# Side-Chain Swaps in a Nanobody Against a DUF2635 Protein

The starting design was a nanobody (VHH) modelled against a DUF2635 domain-containing protein from Enterobacteriaceae. Every structure and outcome here reflects a computed view of the interface, not a laboratory measurement.

Target: MNKMKVKAAPGMKFPMEDNARKYITTEAVIVENTAYYRRAVQDGDLILVAEEPETAEQDTGPEKAKVKKEKQVGSDE

Starting design: QWQLVESGGGLVQAGGSLRLSCTASGFQSPILGMGWYRQTAGNEREWVAFIKSNGVAFYADSVKGRFTISRDNAKNTVYLQMNSLKPEDTAVYYCAALAPIPGSGWGSNEEYWGQGTPVTVSS

Here is the predicted structure of the unmutated complex.
């Protein structure tokens, strides 16, 4: 369903909703757009990261837009 | 239009102190947190300190014990008190504000950046 790309506010480790032994830190990760993560964004614990243009992988241009081809999948996660 | 106005930068001797301030204006929603990054010539920008709107502060290891970040909620102003300054603290210091994106619906956020204020620590 709906997803978003986030990183933790500086100096913080933010636990993932579905696996508390994993943390969001300085590197941006893609998460489900759930109330858990939306609250963290609203509180300033997570920072929303602007997405790179995510097009089909067939264009392997110099920018390596490989950041996002998995997301078209409408799985149940 | 939103603004981040930094002040307080300048030249100071090693061992000295300097206080930076950054005032945010024109933001349509409450700022979630503010912080400071710094950049030296030829290097990547590095995080220095961050304070949430609730007053909880975080610091990079390199400045812990020497720098103190604080904020004035009523004025949307953040301060960075820099003590025991070292020549390696020389950099352009950038104020950053984390704030909601206007009209985003559910309250998504974004980092906003000031123009930077140079700090030089001489031996």

Residues are numbered sequentially along each chain, not by an antibody scheme. The binder sat across two patches. Its framework Trp47 and CDR2 residues Phe50 and Phe58 covered the target's Ala9–Met12 loop. The other patch ran from a target helix (Arg38, Val41, Gln42, Asp43) through a turn (Gly44, Asp45) into a strand (Leu46–Leu48). There, binder Leu32 of CDR1 met the turn, Lys52 of CDR2 formed a salt bridge with target Asp45, and CDR3 contributed Leu98, Trp106, Asn109 and Glu111.

1. The prediction for G107L was a probable loss in affinity relative to the start. Binder Gly107, in CDR3, had grazed target Val41 and Gln42, and the leucine candidate could not be placed reliably. The loop may have needed glycine's small size or backbone freedom.

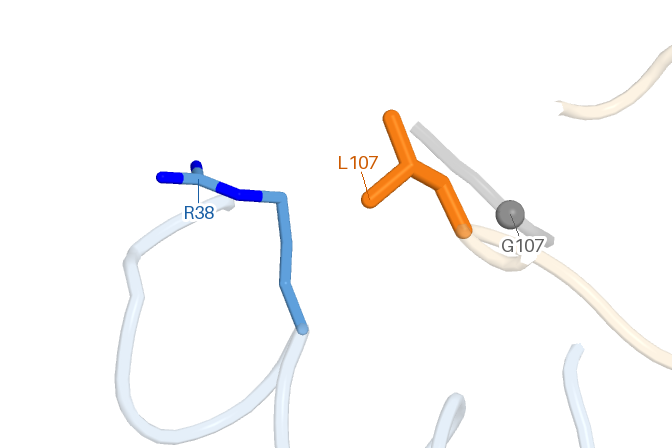
G107L near target Arg38, with the old side chain gray, the new one orange and target residues blue. In every panel, a dashed line is a polar contact in that particular model; the text counts only contacts that most of the models share.

2. L32I + E111L appeared detrimental to predicted binding. Binder Leu32 had rested on target Gly44, and binder Glu111 on target Ile47. With both replaced, the binding mode became uncertain, and neither swap could be blamed separately.

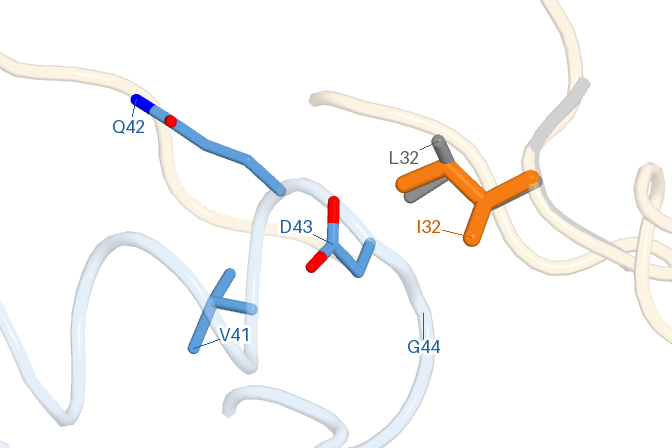
L32I, overlaid on the earlier pose, beside target Val41 to Gly44.

3. With G107R + N109V, the computed affinity fell sharply. Binder Asn109 had hydrogen-bonded to the backbone of target Val41, Leu46 and Leu48, which a valine side chain cannot do. That plausibly explained why no dependable complex emerged, although the arginine may also have contributed.

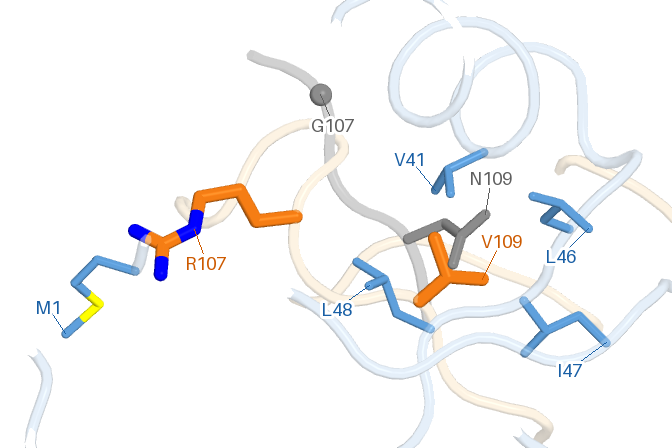
G107R + N109V with target Val41 and Leu46 to Leu48.

4. For G107V + N109A, binding was expected to decrease greatly relative to the running best, still the start. Alanine removed the amide at binder position 109, while valine put a branched side chain near the target helix. Either could have unsettled CDR3, and the modelled placement was unreliable.

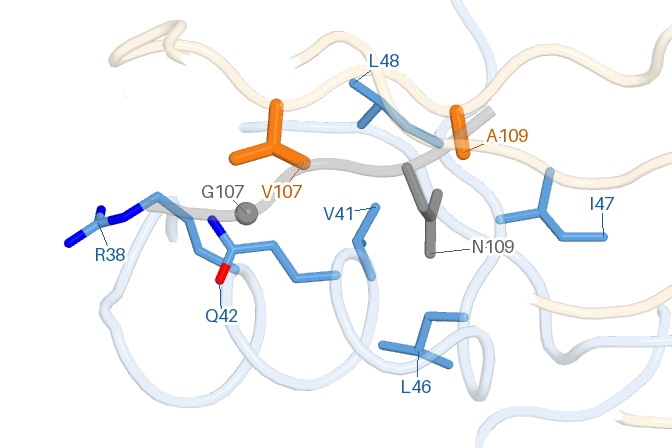
G107V + N109A with target Arg38, Val41, Gln42 and Leu46 to Leu48.

5. S108I + N109Y was predicted to bring a large loss in affinity. Binder Ser108, in CDR3, had only brushed target Val41 and Leu48. Tyrosine seemed too large to reproduce the neighbouring asparagine's hydrogen bonds, but there was no trustworthy structure to confirm this or clear the isoleucine.

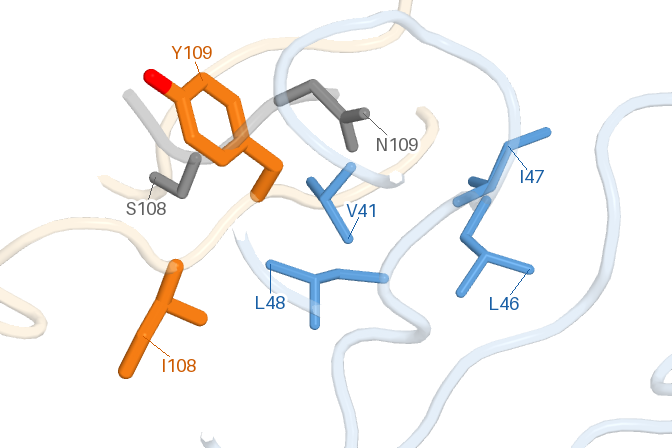
S108I + N109Y with target Val41 and Leu46 to Leu48.

6. N109M appeared harmful to modelled binding. Methionine could in principle lie against target Val41 and Ile47, as binder Asn109 had, yet the pose became doubtful. This single swap suggested that hydrophobic contact could not replace hydrogen bonds to the target backbone.

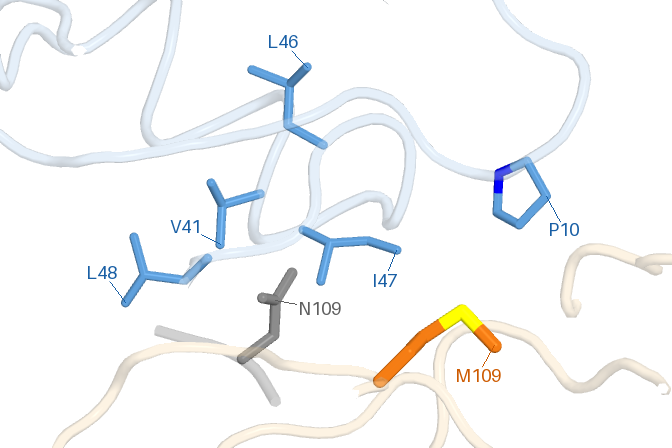
N109M, overlaid on the earlier pose, near target Val41 and Leu46 to Leu48.

7. With L32A + G107V, predicted affinity dropped steeply. Alanine shortened the binder side chain that had reached target Gly44, and valine probably restricted CDR3. No convincing arrangement was found, and the start remained the running best.

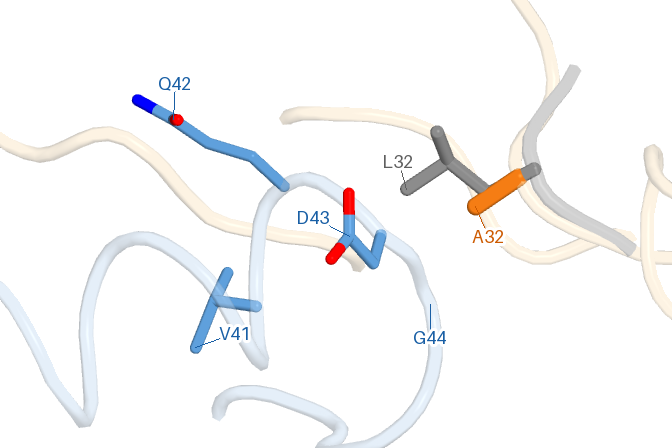
L32A, overlaid on the earlier pose, beside target Val41 to Gly44.

8. With P100R in place, binding was expected to increase relative to the running best. Binder Pro100, in CDR3, had made no lasting contact, whereas arginine lay against target Gln42 and hydrogen-bonded to its backbone. A long hydrogen-bond donor plausibly suited the end of a helix, where carbonyls are often exposed. The binder also shifted, bringing its Leu32 against target Asp43. P100R was carried forward.

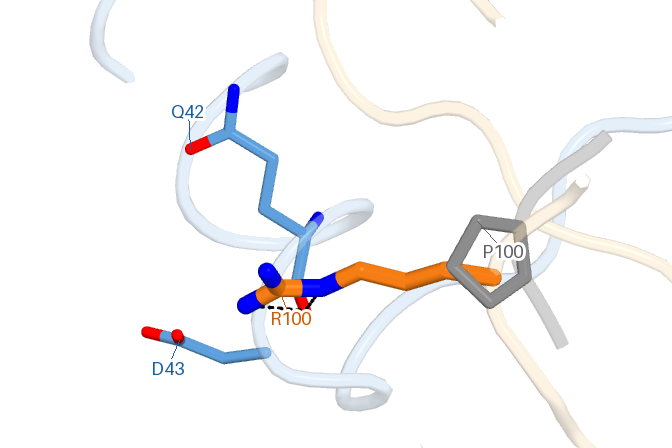
P100R with target Gln42 and Asp43.

9. The prediction for F50L + E111K was a large loss in affinity. Binder Phe50 had covered target Ala9 and Pro10, and aromatic rings often stack well on proline. Losing that ring, or reversing the binder's charge beside target Ile47, might have been responsible, but the new pose was too uncertain to tell.

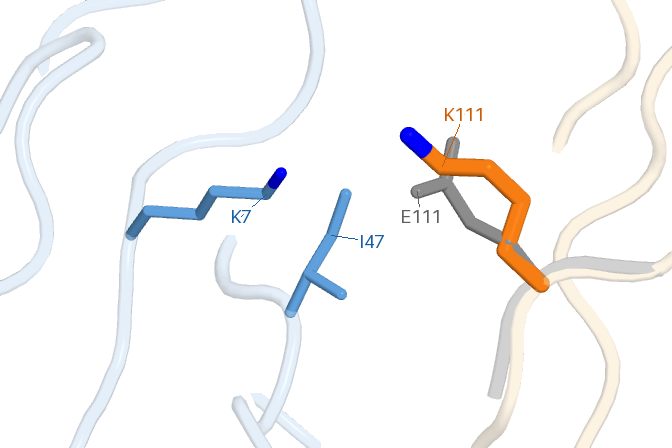
E111K, overlaid on the earlier pose, with target Lys7 and Ile47.

10. W106R appeared detrimental to computed binding. Binder Trp106 had spanned target Met4, Arg38 and Val41, with a backbone hydrogen bond to target Gln42. In a shifted pose, arginine merely leaned on Gln42, suggesting that its narrow chain replaced the broad indole poorly.

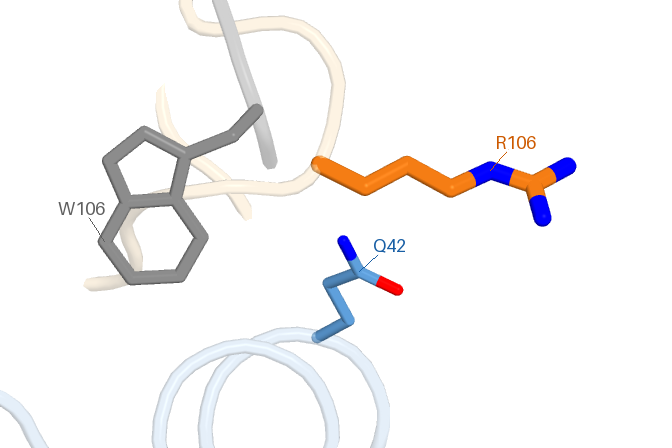
W106R beside target Gln42, with the old binder overlaid on the new pose.

11. With N109H, the modelled affinity fell sharply. The hydrogen bonds from binder Asn109 to target Val41, Leu46 and Leu48 gave way to an ill-defined complex. Histidine can also donate and accept hydrogen bonds, so the site apparently required asparagine's size and geometry as well as its polarity.

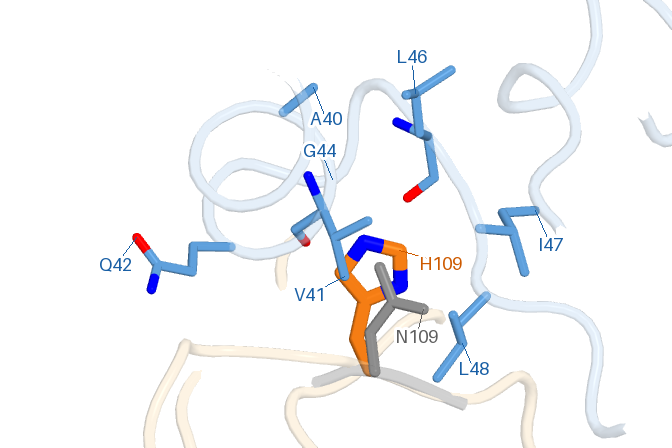
N109H, overlaid on the earlier pose, near target Val41, Gly44 and Leu46 to Leu48.

12. For L32R, binding was expected to fall far below the running best. Binder Leu32 had fitted against target Asp43 and Gly44. Despite the nearby negative charge, the arginine candidate found no secure placement, perhaps because the turn suited leucine's shape better than a long, charged chain.

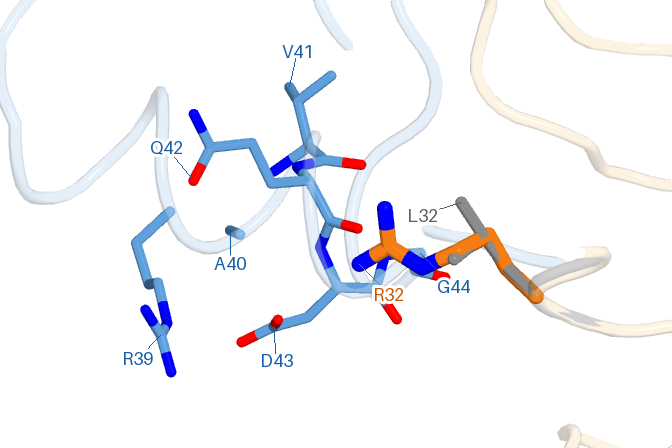
L32R, overlaid on the earlier pose, along target Arg39 to Gly44.

13. F58T + E111I was predicted to give a gain in affinity. Binder Thr58 kept phenylalanine's contacts with target Gly11 and Met12 and added a hydrogen bond to the backbone of target Pro10. Binder Ile111 met target Ile47 as glutamate had, but offered it a nonpolar partner. Either change could have helped. The pose moved, and binder Phe50 lost touch with target Ala9. Both swaps joined P100R in the running best.

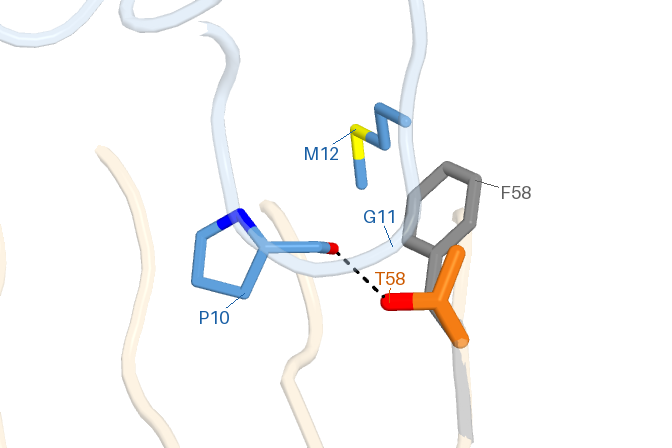
F58T with target Pro10, Gly11 and Met12, the old binder overlaid on the new pose.

14. G105S + S108K appeared beneficial to predicted binding. Where binder Ser108 had skimmed the surface, lysine lay along target Leu48 and Glu51 and formed a salt bridge with the latter. CDR3 position 105 made no persistent contact before or after. Lysine was thus the likelier cause, though an effect of Ser105 on loop shape was not excluded. Both swaps were kept.

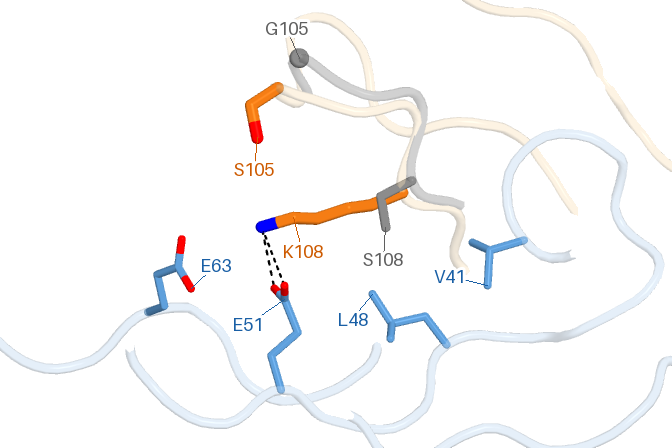
G105S + S108K with target Val41, Leu48 and Glu51, the old binder overlaid on the new pose.

15. With L98Q + E110V, computed affinity fell steeply. Binder Leu98 had contacted target Gly44 and Ile47; glutamine stayed on Gly44 and hydrogen-bonded to its backbone, but left Ile47. Binder Val110 only grazed Ile47, where glutamate had made no regular contact. As the pose shifted, binder Leu32 lost target Asp43 and binder Lys108 lost target Glu51. The new hydrogen bond apparently did not repay these losses.

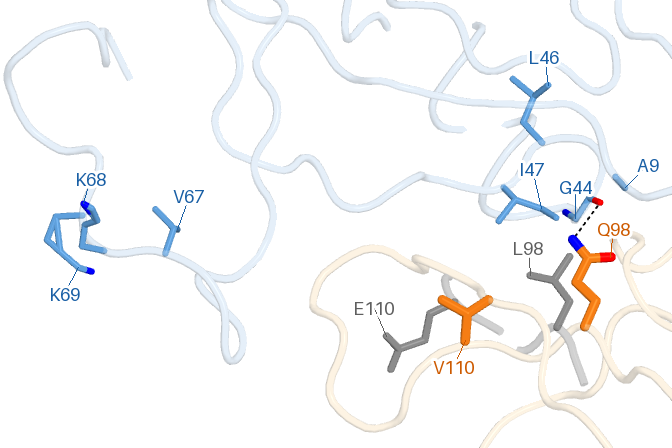
L98Q + E110V with target Ala9, Gly44, Leu46 and Ile47.

16. For G107R + Y112V, binding was expected to decrease relative to the running best. Binder Arg107 settled against target Gln42 while binder Arg100 lost its packing there, suggesting competition for that residue. CDR3 position 112 had no consistent target contact with either side chain, so any effect from it was probably indirect.

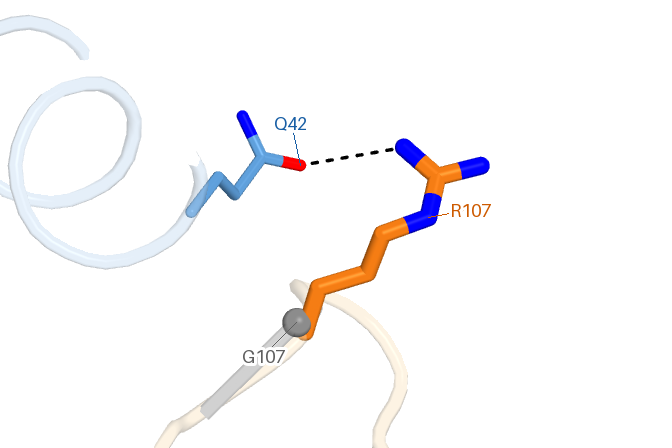
G107R beside target Gln42.

17. The prediction for W106H + Y112Q was a large loss in affinity. In place of tryptophan's broad contact, binder His106 scarcely reached target Arg38, and the pose moved. Binder position 112 again stayed off the target. The smaller ring offered the more direct explanation, although the swaps were not separated.

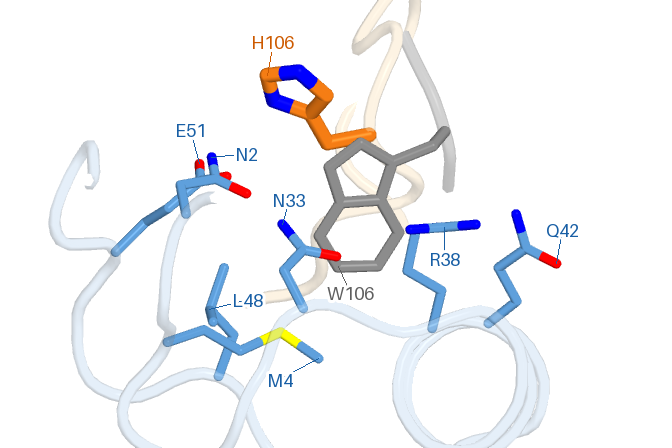
W106H among target Met4, Asn33, Arg38, Gln42 and Leu48.

18. W106F appeared strongly detrimental to modelled binding. Binder Phe106 made only glancing contact with target Arg38 and Gln42. Binder Lys108 also lost its salt bridge to target Glu51, and binder Asn109 its packing against target Val41. Aromatic character alone seemed insufficient, and tryptophan may have helped position its neighbours.

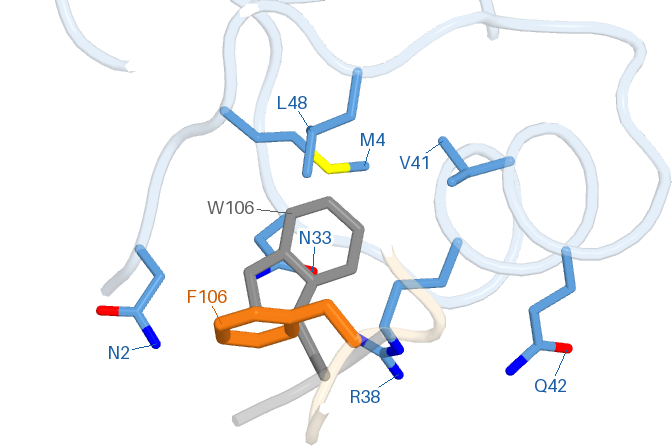
W106F among target Met4, Arg38, Val41, Gln42 and Leu48.

19. With L32N + G107A, predicted affinity dropped sharply. Binder Asn32 kept target Gly44 and hydrogen-bonded to the backbone of target Gln42, but gave up Asp43. Binder Ala107 pressed on Gln42, while binder Trp106 lost its backbone hydrogen bond to that residue and gained contact with target Leu48. The contacts alone did not clearly explain so large a loss.

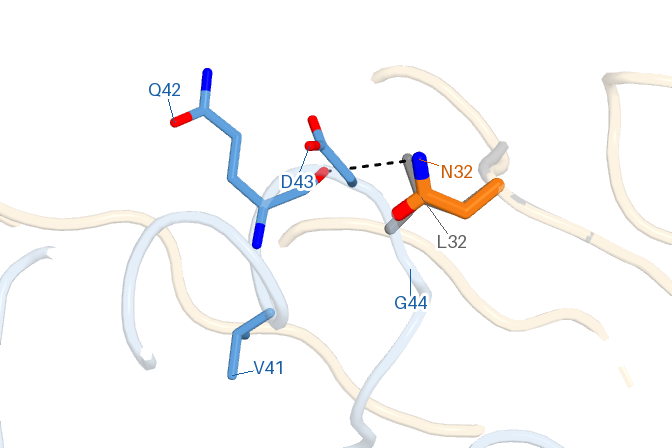
L32N beside target Val41 to Gly44.

The best design overall was candidate 14, which carried F58T + P100R + G105S + S108K + E111I. It was predicted to bind far better than the start, with a confidently modelled interface.

Final design: QWQLVESGGGLVQAGGSLRLSCTASGFQSPILGMGWYRQTAGNEREWVAFIKSNGVATYADSVKGRFTISRDNAKNTVYLQMNSLKPEDTAVYYCAALARIPGSSWGKNEIYWGQGTPVTVSS

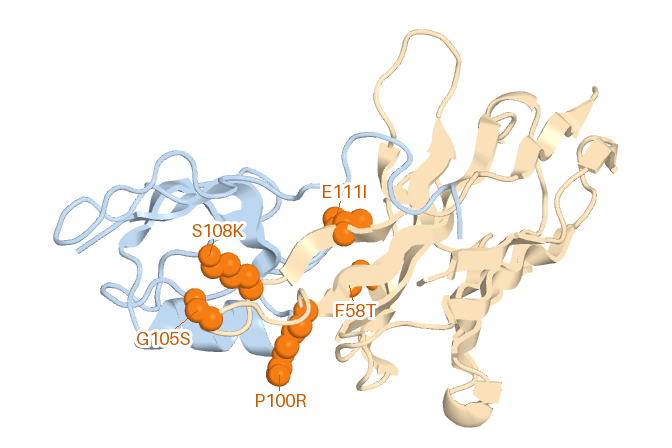
The whole final complex, with the target pale blue, the binder pale orange and side chains that differ from the start as orange spheres.

Against this target, the predictions favored a CDR3 anchored by Asn109, whose compact amide bonded to the backbone of target Val41, Leu46 and Leu48, and by Trp106, whose large ring covered target Met4, Arg38 and Val41. They favored leucines at binder positions 32 and 98 around target Gly44. Binder Trp47 and Phe50 supplied aromatic surfaces for target Pro10, and binder Lys52 a charge for target Asp45, although Trp47 and Lys52 were never varied and Phe50 and Leu98 changed only in pairs.

Around that core, the predictions favored arginine at binder position 100 to reach target Gln42. On the evidence of paired swaps, they also favored lysine at 108 facing target Glu51, a small hydroxyl side chain at 58 for the backbone of target Pro10, and isoleucine at 111 against target Ile47. They disfavored every tested replacement of binder Leu32, Trp106 or Asn109, every candidate that added a side chain at binder Gly107, and new hydrogen bonds gained at the expense of existing contacts.